# Fitting a helical minibinder to a Shewanella SOS protein

The target is a Shewanella protein, or possibly one domain of it, encoded by a DNA damage-inducible gene in the SOS regulon that depends on cyclic AMP and H-NS. The site of interest is a mostly helical stretch near the middle of its sequence, interrupted by a short loop.

Target sequence: MAVITQFVVVRDGVEKMTFTSKKEADAYDKMLDIADSLIPFIDNAECGLDEATTEKLAFYFATHKDDLSSLLKGTSPNVATAPVKKAARKAAEND

Starting binder, 65 residues: SSEVYERLRRRAREEFGDELSEETIDEAARFLVRLAAELGLDGNSPGLIRAFIEIFRFIMRELLS

The predicted pose of the binder on its target:
Amino acid sequence: MAVITQFVVVRDGVEKMTFTSKKEADAYDKMLDIADSLIPFIDNAECGLDEATTEKLAFYFATHKDDLSSLLKGTSPNVATAPVKKAARKAAEND
Amino acid sequence: SSEVYERLRRRAREEFGDELSEETIDEAARFLVRLAAELGLDGNSPGLIRAFIEIFRFIMRELLS
Repeated sequence: MAVITQFVVVRDGVEKMTFTSKKEADAYDKMLDIADSLIPFIDNAECGLDEATTEKLAFYFATHKDDLSSLLKGTSPNVATAPVKKAARKAAEND
Repeated sequence: SSEVYERLRRRAREEFGDELSEETIDEAARFLVRLAAELGLDGNSPGLIRAFIEIFRFIMRELLS
């Protein structure tokens, strides 16, 4: 007999995706939050796109946000490589 | 495809040339060409190009702020 644990991501009463890992379910849920934020942003830009296209764009960018962020961060490769300050004492403030 | 790439690169340079290197603009344009093809969208659409620029601006504000 097999016991299966499932994590179901639900939005507005609709089951979106089922995972066997809570970590994966949480990541997917956060991705949906980003997509939800992008939709009104795109709509307010009055791009002349229909609703279906706007939703496709929002979902795609939210899904690939990490890849896109890594791409854009590559614009400042050696600017922030200054040495880390090492003036930290041991965390002994418990005393 | 190559015409879409050139239009996207030119538009991105106009909008982000002071903030992004030419290498990054080139990579961004290549990403958008692939995106348009994967979604079955017309990459030459002015509305789609405008949407790309606004999405990039949104993401850059989160990355740079």

All structures and binding outcomes here are computed predictions rather than measurements. A script chooses the edits, and each mutant is built from and compared with the incumbent, the best design so far.

## Along binder helices 2 and 3

Glu62Lys, near the end of binder helix 3, is inferior to the starting design by the score. The edit turns a negative side chain into a positive one. Neither version can be placed reliably on the target, so there are no contacts to explain the decline.

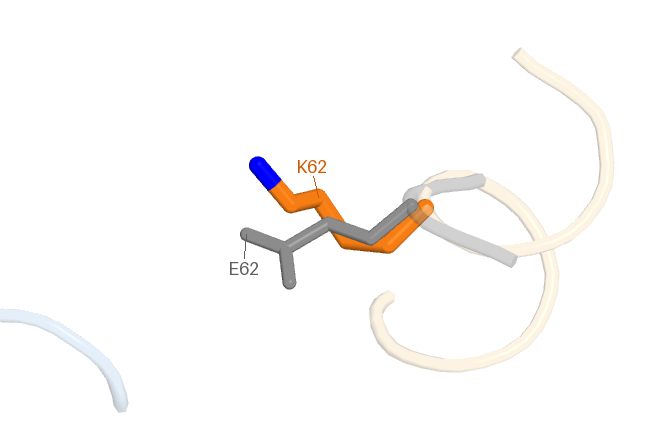
Glu62Lys is overlaid on the mutant's pose, with the old side chain gray and the new one orange, while target residues, blue in close-ups, are too distant to appear. In every panel, a dashed line is a polar contact in that particular model; the text follows the consensus of the predictions, so the two can differ.

Phe52Arg, also in helix 3, gives an inferior mutant too. Exchanging an aromatic ring for a charged group could disturb hydrophobic packing, but the binding arrangement remains unresolved, so this is only a chemical guess.

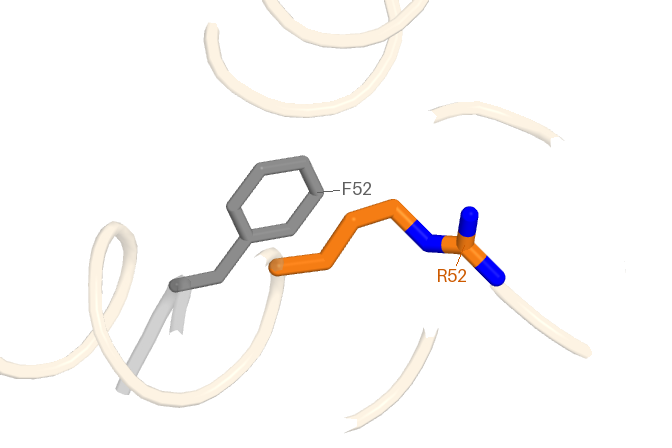
Phe52Arg is shown with the old binder overlaid and no target residue near enough to draw.

In helix 2, Glu27Tyr scores as inferior to the incumbent. Tyrosine removes a charge and offers a broad ring, yet the binder still has no dependable placement from which to read a cause.

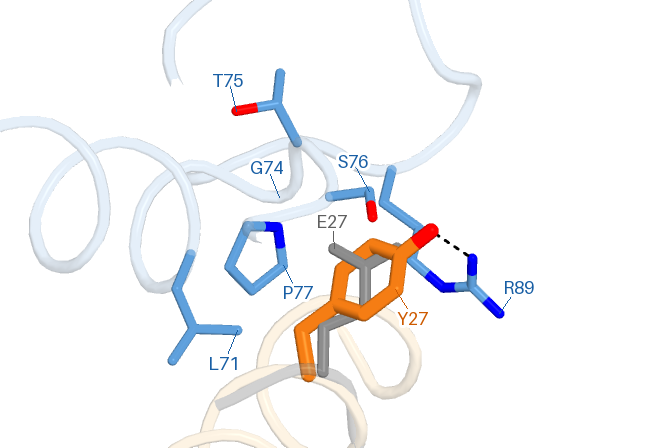
Glu27Tyr is overlaid near target Leu71, Gly74, Thr75, Ser76, Pro77 and Arg89.

Ala51Lys, in helix 3, is likewise inferior, and the starting design stays the incumbent. A long, charged side chain may fit poorly where a methyl group sits, though both poses are too uncertain to show it.

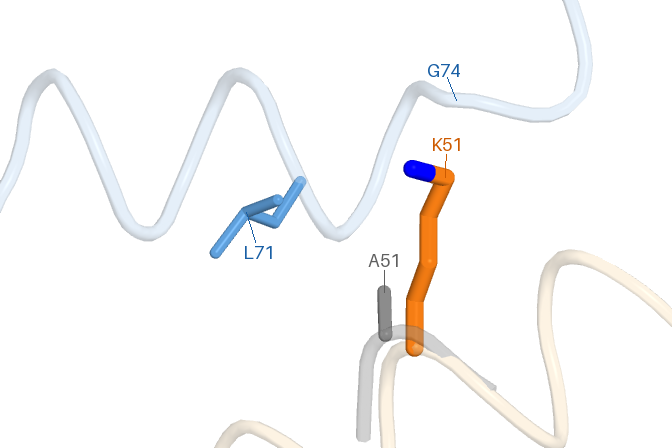
Ala51Lys appears in an overlay beside target Leu71 and Gly74.

Leu35Met, in helix 2, is superior by the score and is carried forward. Where the leucine version has no trustworthy pose, this mutant docks in a defined way, with binder Met35 against target Leu57, Tyr60 and Phe61. Methionine is unbranched and flexible, which may let it adapt to this aromatic patch more easily than leucine does. Without earlier contacts to compare, it is unclear whether the gain comes from added packing or from relieved crowding.

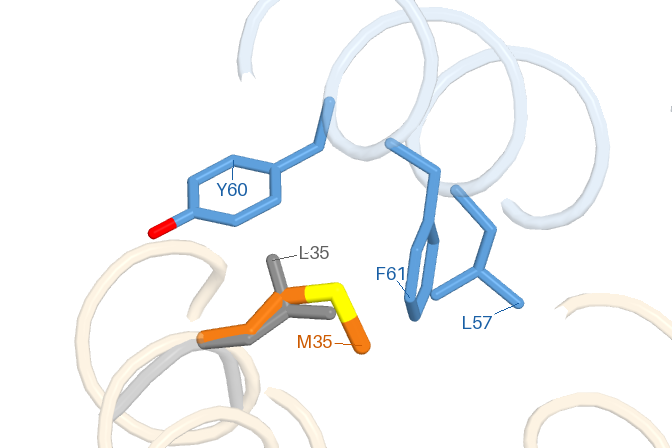
Leu35Met is shown with the old binder overlaid, next to target Leu57, Tyr60 and Phe61.

## The binder's C-terminal end and target Leu72

Leu64Lys, in the binder's tail, leaves the score about level, so leucine stays. Binder Leu64 rests against target Leu72 and Lys73, whereas the lysine finds no lasting partner. Farther away, binder Arg50 loses its hydrogen bond to the backbone of target Ala45. That these losses cost so little suggests that neither interaction is decisive in this design.

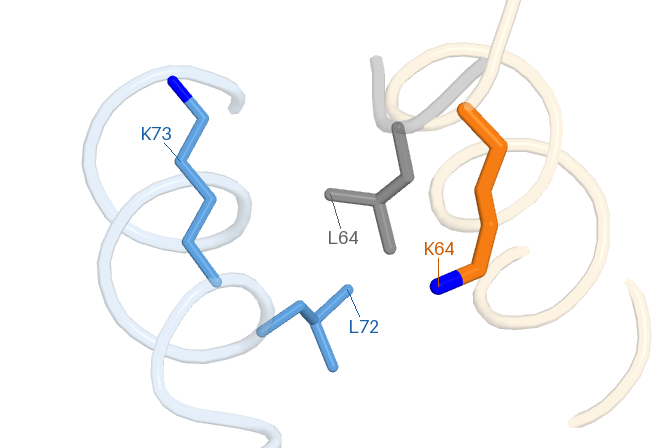
Leu64Lys is drawn with target Leu72 and Lys73.

With Ile59Phe in helix 3, the mutant is superior and becomes the incumbent. Binder Ile59 touches target Phe61, Leu68 and Leu72. The phenylalanine keeps the first two, gives up Leu72, and reaches target Ile34, Leu38 and Lys65. The larger ring probably fills this mostly hydrophobic space between the target's helices more completely. Even a lysine can be a suitable neighbor for it, because the charge sits at the end of a hydrocarbon stem.

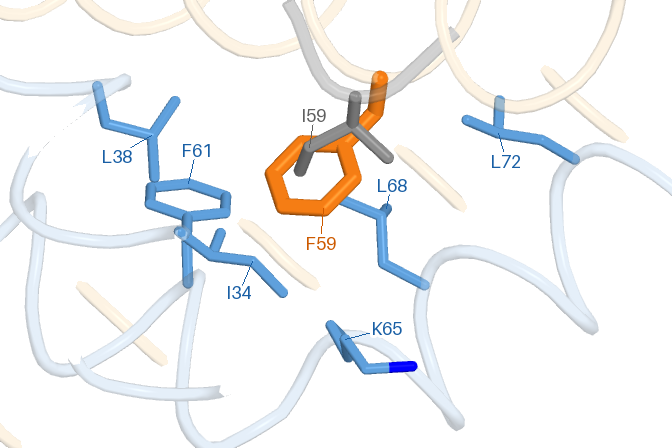
Ile59Phe is shown among target Ile34, Leu38, Phe61, Lys65, Leu68 and Leu72.

## Target Tyr60 and the loop region

Met35Ser in helix 2 and Leu48Ile in helix 3 together prove superior by the score, and both are kept. Binder Met35 lies against target Leu57, Tyr60 and Phe61, while the small Ser35 concentrates on Tyr60, touching it and forming a hydrogen bond. At binder position 48, the contact moves from target Leu57 to Leu49 in the target's loop.

The neighbors adjust as well. Binder Phe52 and Ile55 take up the packing against target Leu57, and binder Phe31 loses contact with target Tyr60 and His64. A plausible reading is that the interface gains a polar link while keeping Leu57 covered, but the benefit cannot be assigned to either edit alone.

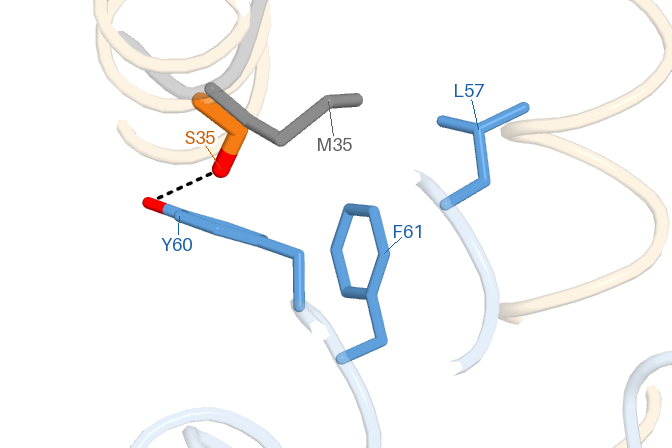
Met35Ser is drawn beside target Leu57, Tyr60 and Phe61.

Glu54Asp, in helix 3, roughly ties with the incumbent and is not adopted. Binder Glu54 lies along target Phe41 and Ala45, whereas aspartate, one carbon shorter, makes a hydrogen bond to target Asn44 instead. Binder Arg50 picks up target Glu46, while binder Ala51 and Ile55 lose target Cys47 and Leu57, respectively. The new interactions seem to offset the lost packing and no more.

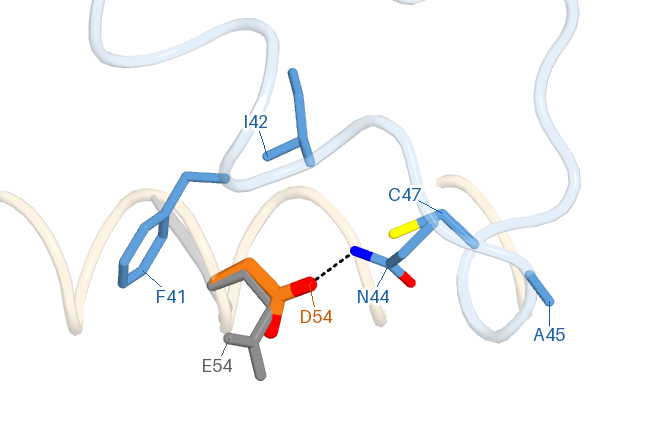
Glu54Asp appears with target Phe41, Ile42, Asn44, Ala45 and Cys47.

## Around target Leu71 and Leu72

Leu63Phe, at the end of helix 3, makes no appreciable difference to the score, and the incumbent stands. Binder Leu63 meets target Ser69, Leu72 and Lys73, but the phenylalanine meets only Ser69. A bigger side chain does not necessarily cover more of the target, and this position appears to tolerate the lost contacts.

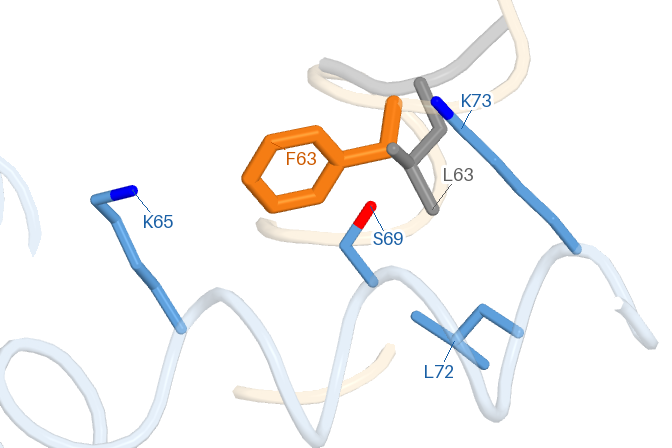
Leu63Phe is shown near target Lys65, Ser69, Leu72 and Lys73.

Pairing Thr24Val in helix 2 with Phe56Val in helix 3 yields a superior mutant, which takes over as incumbent. Binder Thr24 touches target Leu71 and forms a hydrogen bond to the backbone of target Thr75. Valine, similar in shape but with a methyl in place of the hydroxyl, gives up that bond and lies against both Leu71 and Leu72. At binder position 56, the ring contacts target Leu68 and Leu72, and the valine retains only Leu72.

Elsewhere, binder Phe31 gains target Asp67, binder Phe59 loses target Leu38, and binder Met60 loses target Leu72. Two compact nonpolar side chains may sit more comfortably around the target's leucines, although their separate effects are unknown.

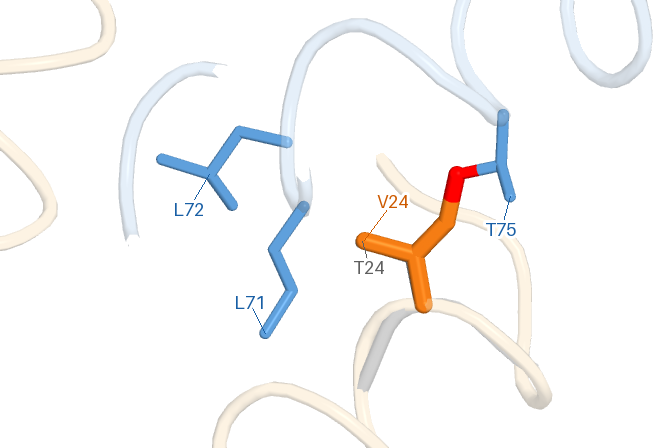
Thr24Val is shown with the old binder overlaid, beside target Leu71, Leu72 and Thr75.

## The face of helix 3 and its flanks

Phe58Ala, in helix 3, is inferior by the score and is dropped. The ring of binder Phe58 spans target Ser37, Leu38 and Phe41, while alanine reaches only Phe41. Binder Phe59 regains target Leu38, but binder Glu54 loses target Phe41, and binder Ile55 loses target Leu38 and Leu57. The ring therefore seems both to cover a hydrophobic patch and to help seat the surrounding helix.

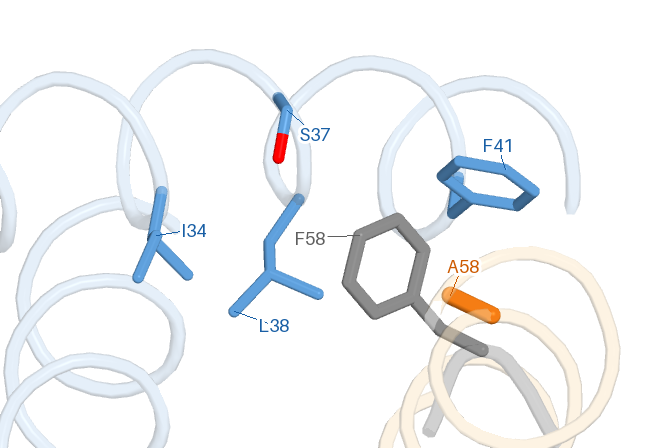
Phe58Ala is drawn with target Ile34, Ser37, Leu38 and Phe41.

Arg50Asp and Phe59Arg, both in helix 3, make a mutant that is far inferior to the incumbent. Before the edits, binder Arg50 touches target Ala45 and Cys47 and bonds to the Ala45 backbone, while binder Phe59 nestles among target Phe61, Lys65 and Leu68. Afterward, the binder has no reliable placement. Aspartate cannot donate arginine's hydrogen bond, and a charge at position 59 would probably be costly to bury. Either edit or both could be responsible, and neither is kept.

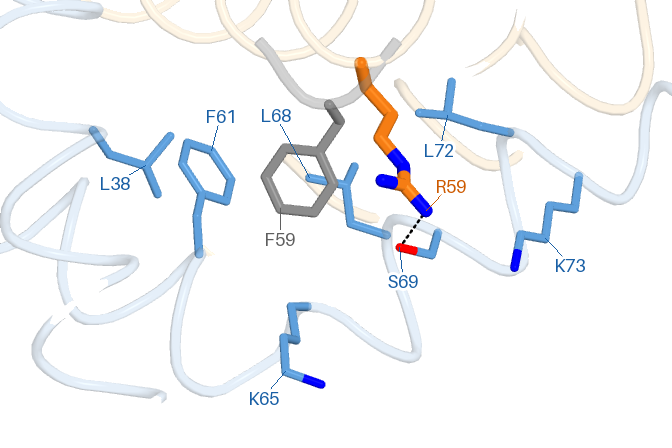
Phe59Arg appears with target Leu38, Phe61, Lys65, Leu68, Ser69, Leu72 and Lys73.

Glu27Arg, in helix 2, comes out on a par with the incumbent, so glutamate remains. Binder Glu27 leans on target Leu71, and the arginine instead forms a hydrogen bond to that residue's backbone. The sign of the charge seems to matter little here. That does not make every residue acceptable, since tyrosine is inferior at this position in the starting design.

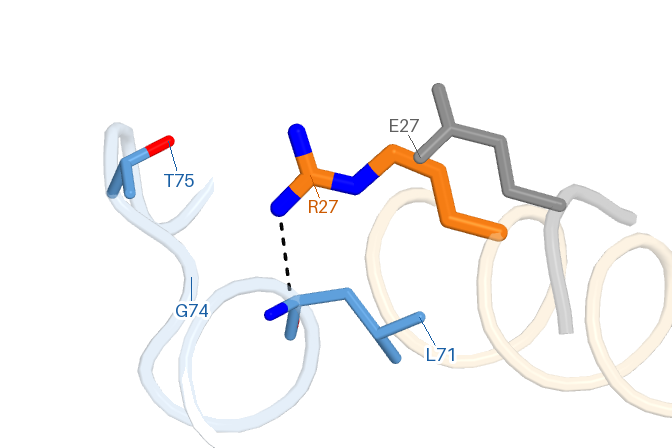
Glu27Arg is shown beside target Leu71, Gly74 and Thr75.

Combining Ile48Gly with Phe58Val in helix 3 is inferior by a wide margin, and the pair is discarded. In the incumbent, binder Ile48 contacts target Leu49, and binder Phe58 covers target Ser37, Leu38 and Phe41. The mutant cannot be placed with any certainty. Both edits remove hydrophobic bulk, and glycine may also loosen the helix. The result agrees with the cost of Phe58Ala, but it does not reveal each edit's share.

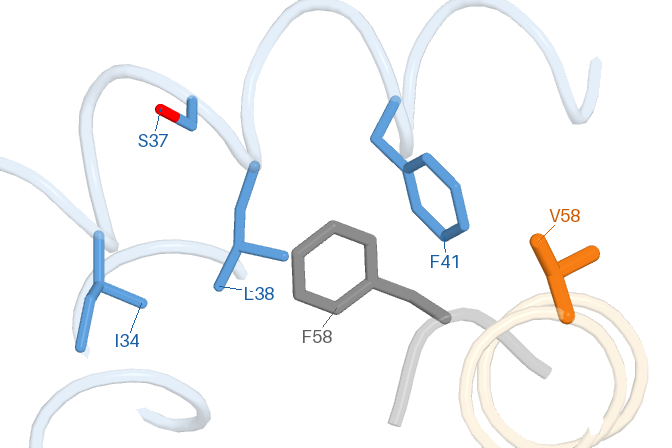
Phe58Val is drawn near target Ile34, Ser37, Leu38 and Phe41.

Arg50Met with Phe59Met, again in helix 3, scores as inferior, leaving the incumbent in place. Binder Met50 keeps target Cys47 but loses arginine's packing and backbone hydrogen bond with target Ala45. Binder Met59 touches the same target residues as the ring does: Phe61, Lys65 and Leu68. Binder Arg61 gains target Phe41, and binder Ala51 loses target Cys47. The missing bond may matter, although it also disappears in Leu64Lys without evident cost. Alternatively, a flexible methionine may fill the space at position 59 less well than a rigid ring.

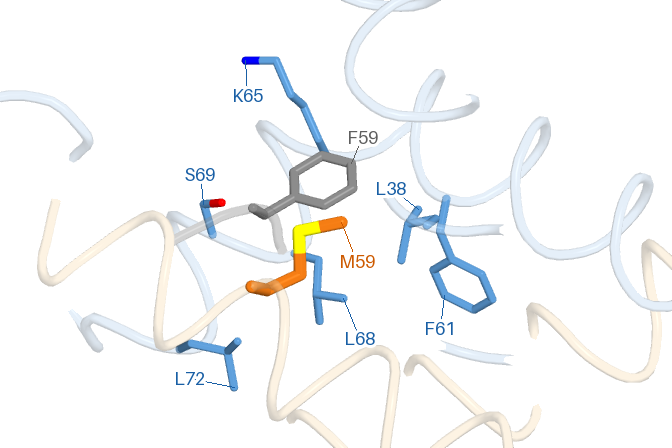
Phe59Met is shown among target Leu38, Phe61, Lys65, Leu68, Ser69 and Leu72.

## The whole interface

The best design overall carries Thr24Val, Leu35Ser, Leu48Ile, Phe56Val and Ile59Phe. It is far superior to the start by the score, and its interface is predicted with confidence.

Final binder: SSEVYERLRRRAREEFGDELSEEVIDEAARFLVRSAAELGLDGNSPGIIRAFIEIVRFFMRELLS

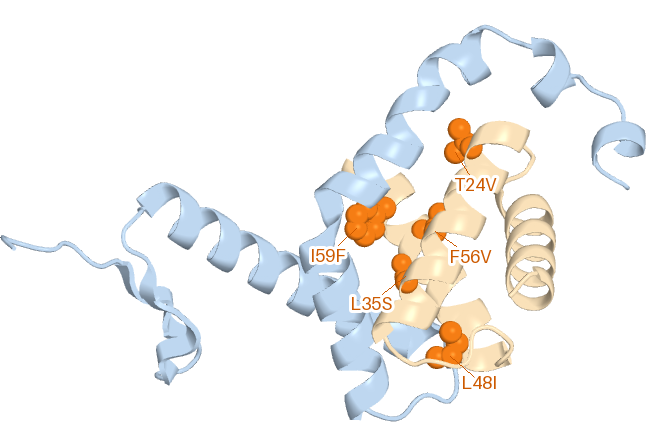
The final complex shows the target in pale blue and the binder in pale orange, with side chains that differ from the start as orange spheres.

The predictions favor a binder that lays a hydrophobic helix face across target Leu38, Phe41, Leu57, Phe61 and Leu68. Aromatic rings at binder positions 58 and 59 have the clearest support, each from a single edit. Binder Phe31, Phe52 and Ile55 extend that surface in the model, while Ile48 and Arg50 reach the target's loop region.

Beside this core, the predictions favor smaller side chains: a serine at binder position 35 that can hydrogen bond to target Tyr60, and valines at 24 and 56 by the target's Leu71 and Leu72 patch. Each of these is supported only as part of a paired edit. Binder positions 54, 63 and 64 tolerate the replacements tried, as position 27 tolerates arginine.

The computed results argue against shrinking binder Phe58, especially together with glycine at 48, and against replacing Arg50 and Phe59 together, most of all when that puts a charge in the ring's hydrophobic seat.